# Mutating a minibinder against a multidrug ABC transporter ATP-binding protein

The target is a multidrug ABC transporter ATP-binding protein from Flavobacteriia.

Target sequence: MSIEINQISKSFNNQLALKNISFKINKGEIVGFLGPNGAGKTTLMRIICGYIKQNIGSIKICSLDKDSNEELVKSKIGYLAENNPLYKNMYIKEYLLFVGKLYNVNNLQNCVLKVMKQTGLLNEKNKKIQQLSKGFKQRVGLAAALIHNPEILILDEPTTGLDPNQLIEIRNLILELAKNKTILFSTHILQEVEKICDRIIIINNGEIIDDQSVSNLTKTKTSIENYFIKKTSI

Starting binder: MRRRSSSSSLLEQIREETDFYRQILDHFPVNGSKKKKLLRAIDKIEEEFEALDGITEEELEKFIDSLFKRLYRALR

Predicted starting complex, target first:
């Protein structure tokens, strides 16, 4: 069991953002986390990753209680945020060295080389990050999320805004990483769900409204898009 | 003829660069000891710039280019 979410609630200024959220993700699953903007996706991802705390409920990561094992749990999670920070004057290698140093990564020079190879960044190493295309900026963000070799990847909108070739490249990279990692990612690009995910979890207005195998939907010839629209409609 | 930028413009450029490192610290789950060390190093760099009685744009570029090495060394 990689992720267990038990009755999580979160409010901001007395407004509930998350309302009694519960689900489990098994080791090695690729799970699509779907919902309209404002439904609570990023809030829950930030809670899982330890950036903010829930008001009620508990989380286990790799069978460890998150709040009792903060440092160890954080070392098991790699996070790619929706919005990349501005990296004006850093080279890719400098950035990855810096992040790896924050994680106390052993043999850091070799780890930086490994993640650059994994993410296809070697030919871009002589550019500053600000000069990179959006697709290569996403690869830098993913490399930074991987530098400490996490068991779990949390990816917030990893393919949004990419041109078709960049999207295919990032998709193939996610599929390769999924061979030995548990992945939870959000997307508004529903075609990606059929190509990447084993399962979808749908959140709306801070509540889980569905948890469904992708194979069940494709077996019944149900369009993921139509299914999502039906589930998020009144 | 090269003209000096206003001191507020140069300070803003320095802070833009050091704020990037603060954003990295907020984004990644770093232990408290390393975070404190890096924040103190950032503060020291900013104090050094504030204490300068005017700098050229070339001196600013040299400082910006040295930021990674200075801050990476502080994490040892």
């Amino acid at each position: 069991m990689s992720i267990e979410i038990n009755q999580i609630s979160k409010s901001f200024n007395n407004q509930l953002a998350l309302k009694n959220i519960s689900f489990k993700i098994n080791k090695g699953e690729i799970v699509g986390f779907l919902g309209p903007n404002g439904a609570g996706k990023t809030t829950l991802m930030r809670i899982i990753c330890g950036y903010i705390k829930q008001n009620i409920g508990s989380i286990k990561i790799c069978s460890l209680d998150k709040d009792s094992n903060e440092e160890l749990v954080k070392s098991k999670i790699g996070y790619l945020a929706e919005n990349n920070p501005l990296y004006k004057n850093m080279y890719i290698k400098e950035y990855l060295l810096f992040v790896g140093k924050l994680y106390n990564v052993n043999n850091l020079q070799n780890c930086v080389l490994k993640v650059m190879k994994q993410t296809g960044l070697l030919n871009e190493k002589n550019k500053k990050i600000q000069q990179l295309s959006k697709g290569f900026k996403q690869r830098v963000g993913l490399a930074a999320a991987l530098i400490h070799n996490p068991e779990i990847l949390i990816l917030d909108e990893p393919t949004t805004g990419l041109d078709p070739n960049q999207l295919i490249e990032i998709r193939n990279l996610i599929l390769e990483l999924a061979k030995n990692k548990t992945i939870l990612f959000s997307t508004h690009i529903l075609q990606e769900v059929e190509k990447i995910c084993d399962r979808i979890i749908i959140i709306n207005n801070g509540e889980i409204i569905d948890d469904q195998s992708v194979s069940n939907l494709t077996k019944t010839k149900t369009s993921i898009e139509n299914y999502f629209i039906k589930k998020t409609s009144i | 003829m090269r003209r000096r930028s206003s001191s507020s413009s140069l300070l803003e450029q320095i802070r833009e660069e050091t704020d990037f490192y603060r954003q990295i610290l907020d984004h990644f789950p770093v232990n408290g000891s390393k975070k404190k060390k890096l924040l103190r190093a950032i503060d020291k760099i900013e104090e050094e710039f504030e204490a300068l009685d005017g700098i050229t744009e070339e001196e600013l570029e040299k400082f910006i280019d040295s930021l990674f090495k200075r801050l990476y060394r502080a994490l040892r």

All structures and binding effects here are computed, and none comes from an experiment.

## 1. What if the binder has valine in place of Leu25, isoleucine in place of both Asp26 and Phe28, and arginine in place of Phe68?

Predicted affinity falls sharply, so the starting design remains the running best. The variant cannot be placed reliably. Binder Phe28 had rested against target Tyr95, Val99, Tyr103 and Ala144, and binder Phe68 against target Glu94, Leu97 and Phe98. Disturbing both largely hydrophobic patches may be responsible.

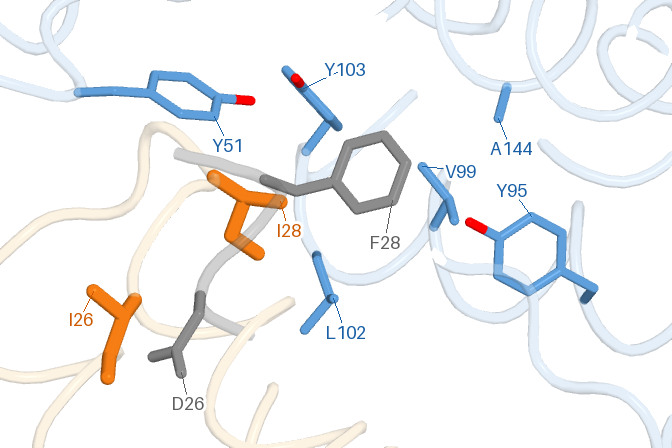
Isoleucine in place of binder Phe28 and Asp26, with old side chains gray, new ones orange and target residues, including Tyr51, Tyr95 and Tyr103, blue. Dashes in these pictures mark polar contacts in a single prediction; the text follows the consensus of the predictions, so the two can differ.

## 2. What comes of tryptophan in place of Gln23 and phenylalanine in place of Leu71?

The modelled interface deteriorates badly, leaving no dependable pose. Binder Gln23 only grazed target Pro85 and Leu86, as binder Leu71 did target Phe98. These edges may lack room for large rings.

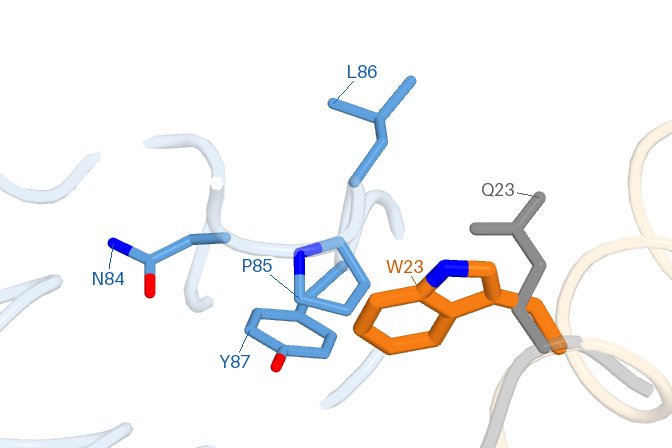
Tryptophan in place of binder Gln23, overlaid on the earlier pose near target Pro85 and Leu86.

## 3. How do methionine in place of Phe20 and tryptophan in place of Leu75 fare?

They are expected to reduce affinity. The methionine keeps target Tyr87 and adds Pro85, but loses Leu86, Met90 and Tyr95. The tryptophan gives up target Phe98. Both are hydrophobic, which suggests that shape matters too.

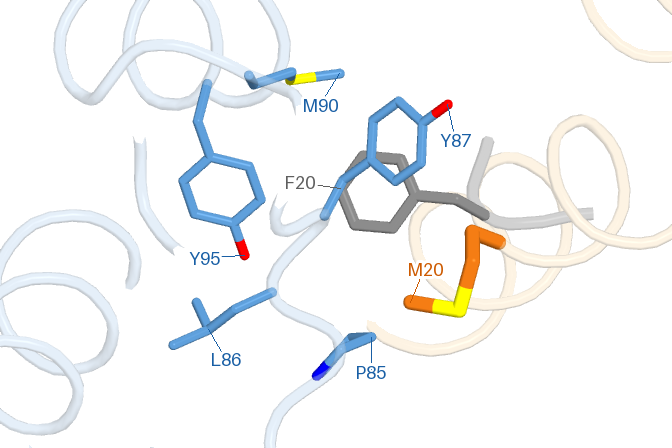
Methionine in place of binder Phe20, with target Pro85, Tyr87 and Met90.

## 4. What about serine in place of Asp26, tyrosine in place of Phe68, and lysine in place of both Pro29 and Leu75?

This set is predicted to destabilize the complex severely. Without a trustworthy pose, the new contacts are unknown. A charge where binder Leu75 met target Phe98 and Leu102 is one plausible cost.

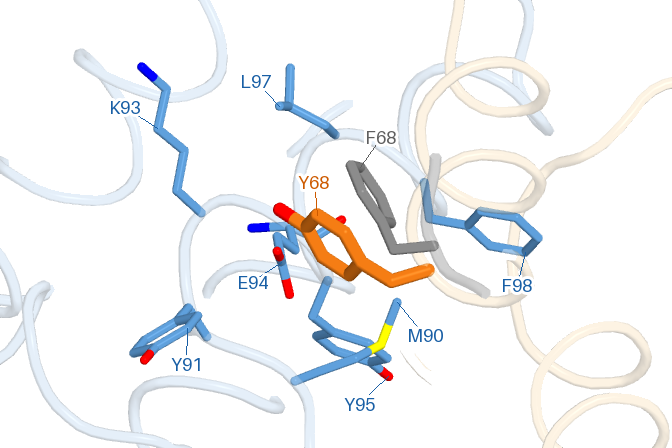
Tyrosine in place of binder Phe68, overlaid on the earlier pose near target Glu94, Leu97 and Phe98.

## 5. What follows from histidine in place of Phe28 and serine in place of Asn31?

The modelled interface deteriorates. The histidine retains target Val99 and Tyr103 but loses Tyr95 and Ala144, while the serine settles against target Glu71. A smaller, more polar ring probably suits this hydrophobic patch less well.

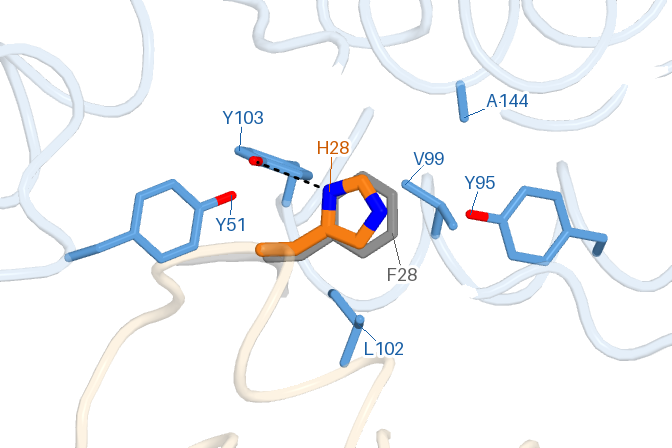
Histidine in place of binder Phe28, with target Tyr95, Val99 and Tyr103.

## 6. What happens with leucine in place of Phe28, glutamine in place of Asn31, threonine in place of Tyr72 and valine in place of Leu75?

A large loss of affinity is predicted. The glutamine reaches target Glu71, but the leucine keeps only target Val99, and the threonine and valine both lose target Phe98. Shrinking three side chains likely leaves the interface underfilled.

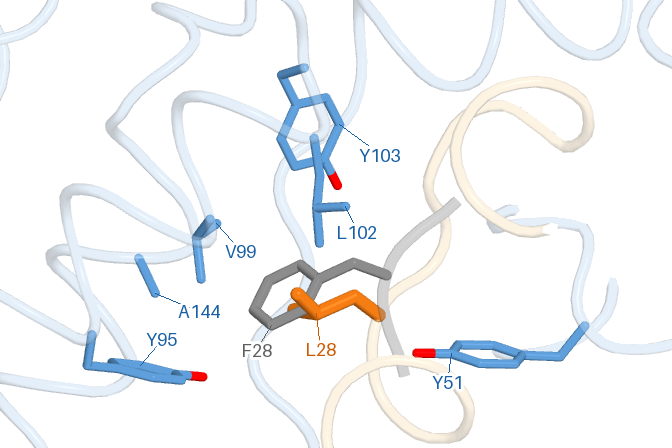
Leucine in place of binder Phe28, with target Tyr95, Val99 and Ala144.

## 7. What do glutamate in place of Phe20 and arginine in place of Pro29 do?

They are expected to enhance affinity, and both enter the running best. The proline touched target Lys74 and Tyr103. The arginine lies against target Gly50 and Tyr51, hydrogen-bonds to the target backbone at Cys49 and Gly50, and makes a backbone hydrogen bond to target Lys74. The glutamate keeps only target Tyr87. Arginine's long reach and hydrogen-bond donors may outweigh that lost packing, though neither mutation is tested alone.

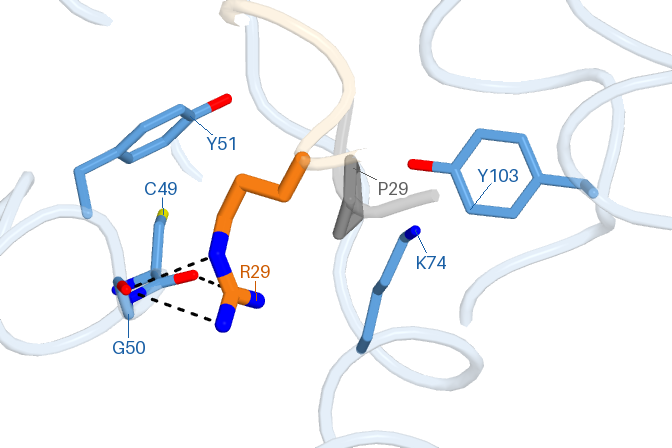
Arginine in place of binder Pro29, with target Cys49, Gly50, Tyr51 and Lys74.

## 8. What if leucine stands in place of both Arg29 and Val30, arginine in place of Phe68 and tryptophan in place of Leu75?

Computed affinity drops. The new arginine forms a salt bridge with target Glu94, the tryptophan hydrogen-bonds to target Lys101 and Asn104, and binder Leu30 takes over packing against target Gly50 and Tyr51. These gains apparently cannot offset losing the hydrogen bonds of binder Arg29 and Lys34, along with packing on target Phe98.

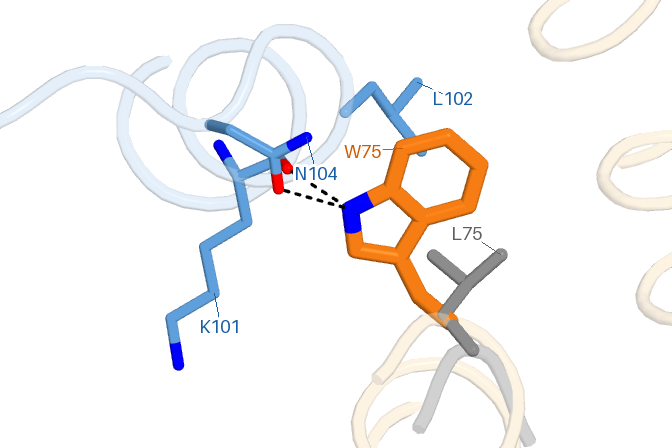
Tryptophan in place of binder Leu75 near target Lys101, Leu102 and Asn104, with the old binder overlaid on the new pose.

## 9. How about methionine in place of both Glu17 and Leu25, and glutamine in place of both His27 and Lys34?

The modelled interface improves, and all four mutations join the running best. Binder Gln27 trades histidine's packing on target Tyr79 for hydrogen bonds to target Asn84 and Tyr87. Binder Met17 gives up glutamate's hydrogen bonds and leans on target Asn89, which now bonds to binder Glu20. Binder Glu16 gains a salt bridge to target Lys88.

Binder Gln34 bonds to the backbone of target Leu102 instead of to Lys101 and Asn104, while binder Met25 has no lasting contact. A better polar match along the target loop from Asn84 to Asn89 may explain the joint gain.

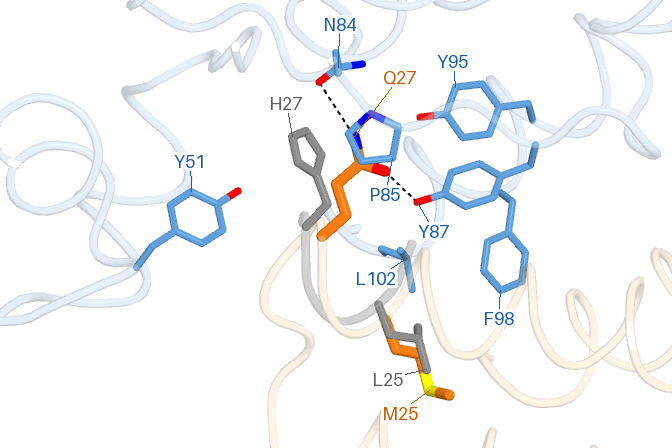
Glutamine in place of binder His27 and methionine in place of Leu25, with target Asn84, Tyr87 and Leu102.

## 10. What results from arginine in place of Gln34, methionine in place of Leu38, glutamate in place of Tyr72 and tryptophan in place of Arg76?

Together they are predicted to destabilize the complex. The arginine, methionine and tryptophan add contacts around target Lys101 and Leu102, but binder Leu75 loses both residues. The glutamate also abandons tyrosine's packing against target Leu97, Phe98, Lys101 and Leu108, a surface that probably prefers a ring to a short acid.

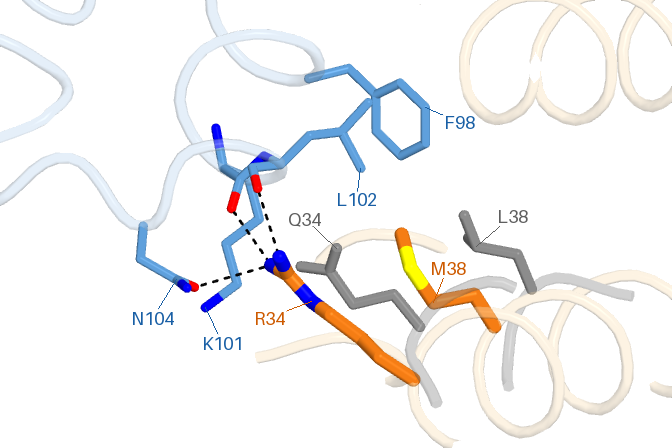
Arginine in place of binder Gln34 and methionine in place of Leu38, with target Phe98, Lys101 and Leu102.

## 11. What about valine in place of both Glu16 and Phe28, alanine in place of Glu20 and glutamate in place of Arg29?

Expected affinity plunges, and no reliable pose emerges. The mutations remove acids that engaged target Lys88 and Asn89, shrink a hydrophobic anchor and reverse the charge beside target Cys49. Any of these could contribute.

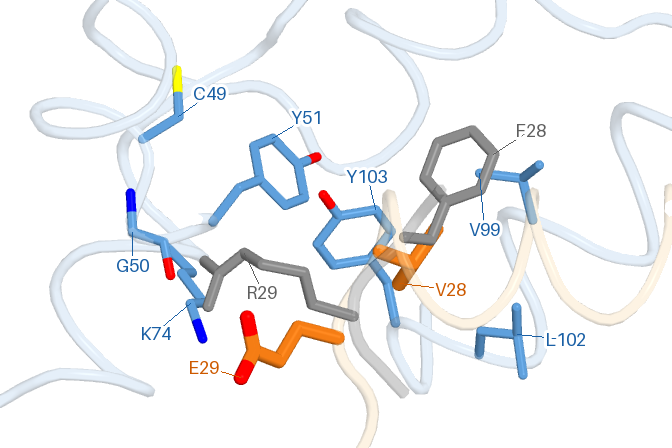
Valine in place of binder Phe28 and glutamate in place of Arg29, with target Cys49, Lys74 and Val99.

## 12. How do valine in place of Glu20, lysine in place of Tyr21, tyrosine in place of Arg29 and phenylalanine in place of Val30 fare?

They are predicted to destabilize the complex greatly, and the binder's placement becomes uncertain. Possible causes include lost hydrogen bonds to target Asn89 and a charge where binder Tyr21 covered target Met90 and Phe98.

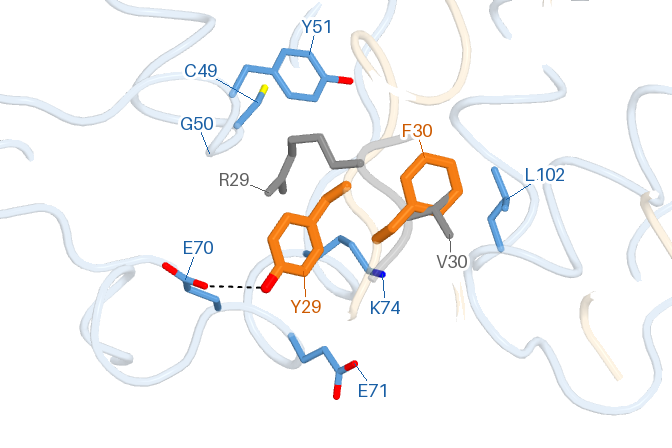
Tyrosine in place of binder Arg29 and phenylalanine in place of Val30, with target Tyr51, Lys74 and Leu102.

## 13. What happens with proline in place of Glu16, asparagine in place of Glu20, valine in place of Ile24 and tyrosine in place of Phe68?

The modelled interface deteriorates sharply. The glutamates' bonds to target Lys88 and Asn89 vanish, the valine loses target Met90, and the tyrosine loses target Leu97 and Phe98. Proline may also distort the binder's second helix.

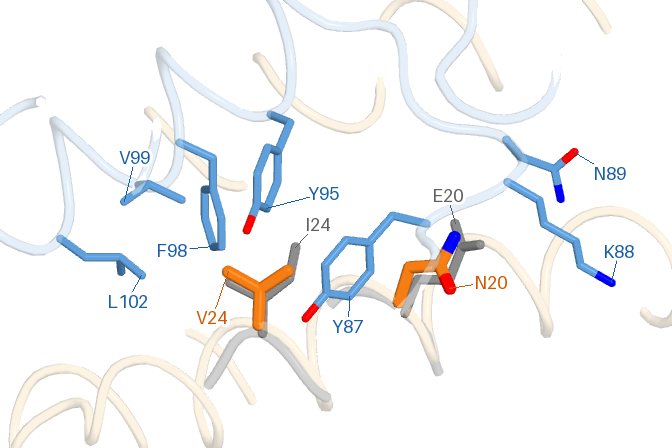
Valine in place of binder Ile24 and asparagine in place of Glu20, with target Tyr87, Asn89 and Phe98.

## 14. What comes of tryptophan in place of Arg29 and phenylalanine in place of Tyr72?

The pair is expected to reduce affinity greatly. The tryptophan still hydrogen-bonds to the backbone of target Cys49, and the phenylalanine keeps tyrosine's partners. Binder positions 28 and 29 lose their backbone hydrogen bonds to target Lys74, but the contacts hardly explain so large a decline.

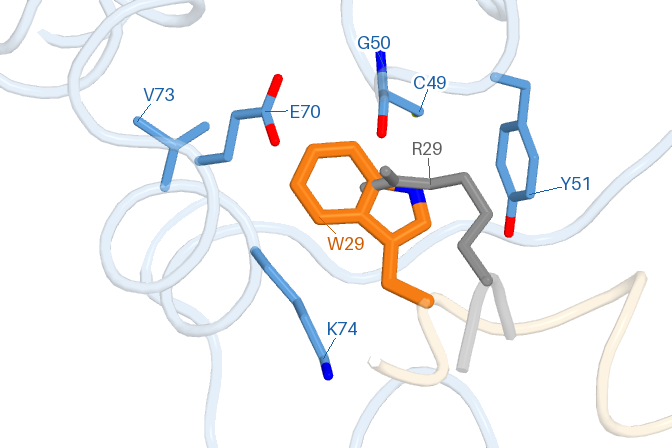
Tryptophan in place of binder Arg29, with target Cys49, Val73 and Lys74.

## 15. What do leucine in place of Glu20 and aspartate in place of Leu75 do?

Predicted affinity falls steeply. The leucine touches target Tyr87 and Met90 but cannot reproduce glutamate's hydrogen bonds, and binder Glu16 loses its salt bridge. The aspartate pairs with target Lys101 while giving up Phe98 and Leu102, probably a poor exchange for hydrophobic packing.

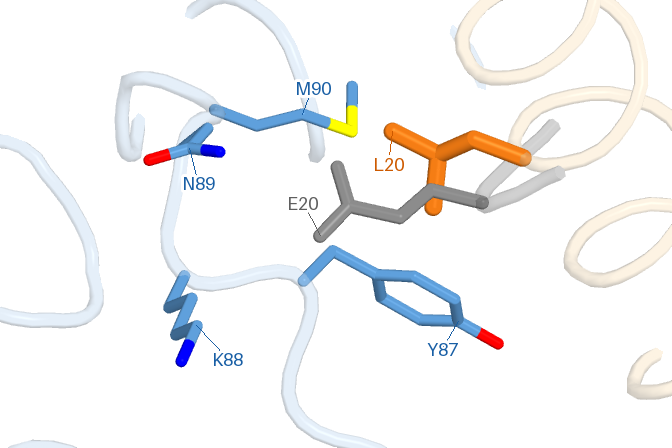
Leucine in place of binder Glu20, with target Tyr87, Lys88, Asn89 and Met90.

## 16. What follows from phenylalanine in place of Gln34 and arginine in place of Leu75?

A much less stable complex is predicted. The phenylalanine swaps a hydrogen bond for packing against target Phe98, Lys101 and Leu102, of which the arginine keeps only Phe98. The binder shifts and loses distant contacts with target Lys88 and Asn89, suggesting that the disruption spreads.

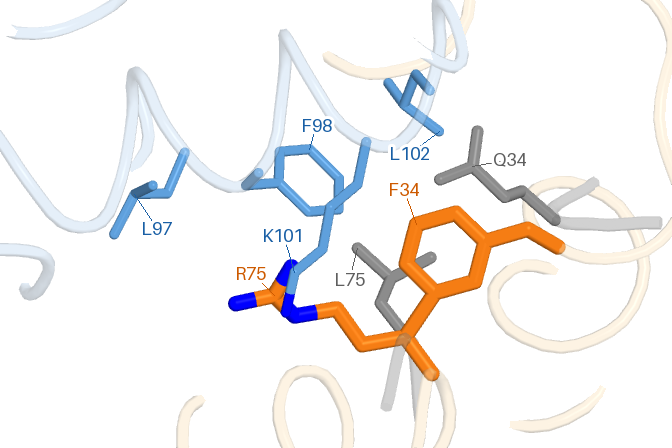
Arginine in place of binder Leu75 and phenylalanine in place of Gln34 near target Phe98, Lys101 and Leu102, with the old binder overlaid on the new pose.

## 17. How about tryptophan in place of both Glu16 and Gln27, isoleucine in place of Tyr21 and histidine in place of Phe28?

The modelled interface deteriorates. Binder Trp27 gains packing but forfeits hydrogen bonds to target Asn84 and Tyr87, and the salt bridge to target Lys88 disappears. The isoleucine leaves target Met90 and Phe98 for Tyr87. Histidine's new hydrogen bond to target Tyr95 seems insufficient compensation.

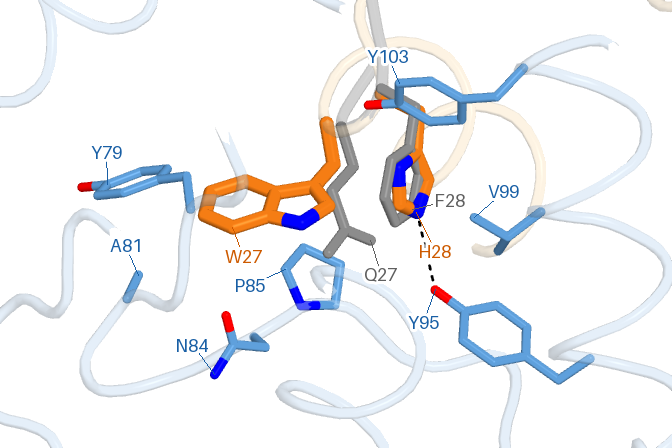
Histidine in place of binder Phe28 and tryptophan in place of Gln27, with target Tyr79, Pro85 and Tyr95.

## Which design comes out best?

The design from trial 9, which also carries the trial 7 mutations, has a confidently modelled interface and is predicted to form a far more stable complex than the start.

Final binder: MRRRSSSSSLLEQIREMTDEYRQIMDQFRVNGSQKKKLLRAIDKIEEEFEALDGITEEELEKFIDSLFKRLYRALR

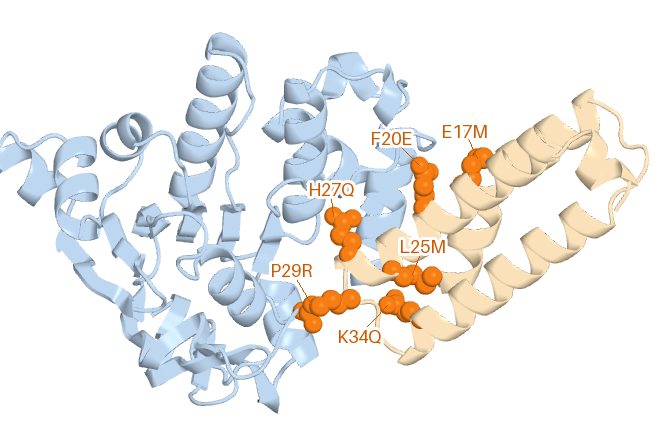
The final complex, with the target pale blue, the binder pale orange and side chains that differ from the start as orange spheres.

## What does this target want from a binder?

Because mutations always come in groups, preferences at single positions are inferences. The predictions favor hydrophobic cover over target Tyr95, Phe98 and Leu102, supplied by the binder's aromatic Tyr21, Phe28, Phe68 and Tyr72 and aliphatic Ile24, Val30, Leu38 and Leu75.

Around that core they favor polar binder side chains: Glu16 for target Lys88, Glu20 for target Asn89, Gln27 for target Asn84 and Tyr87, Arg29 for the target backbone at Cys49, and Gln34 for that at Leu102.

They disfavor combinations that shrink binder Phe28, put charges at binder positions 21, 68, 72 or 75, or trade the rim's hydrogen bonds for bulk.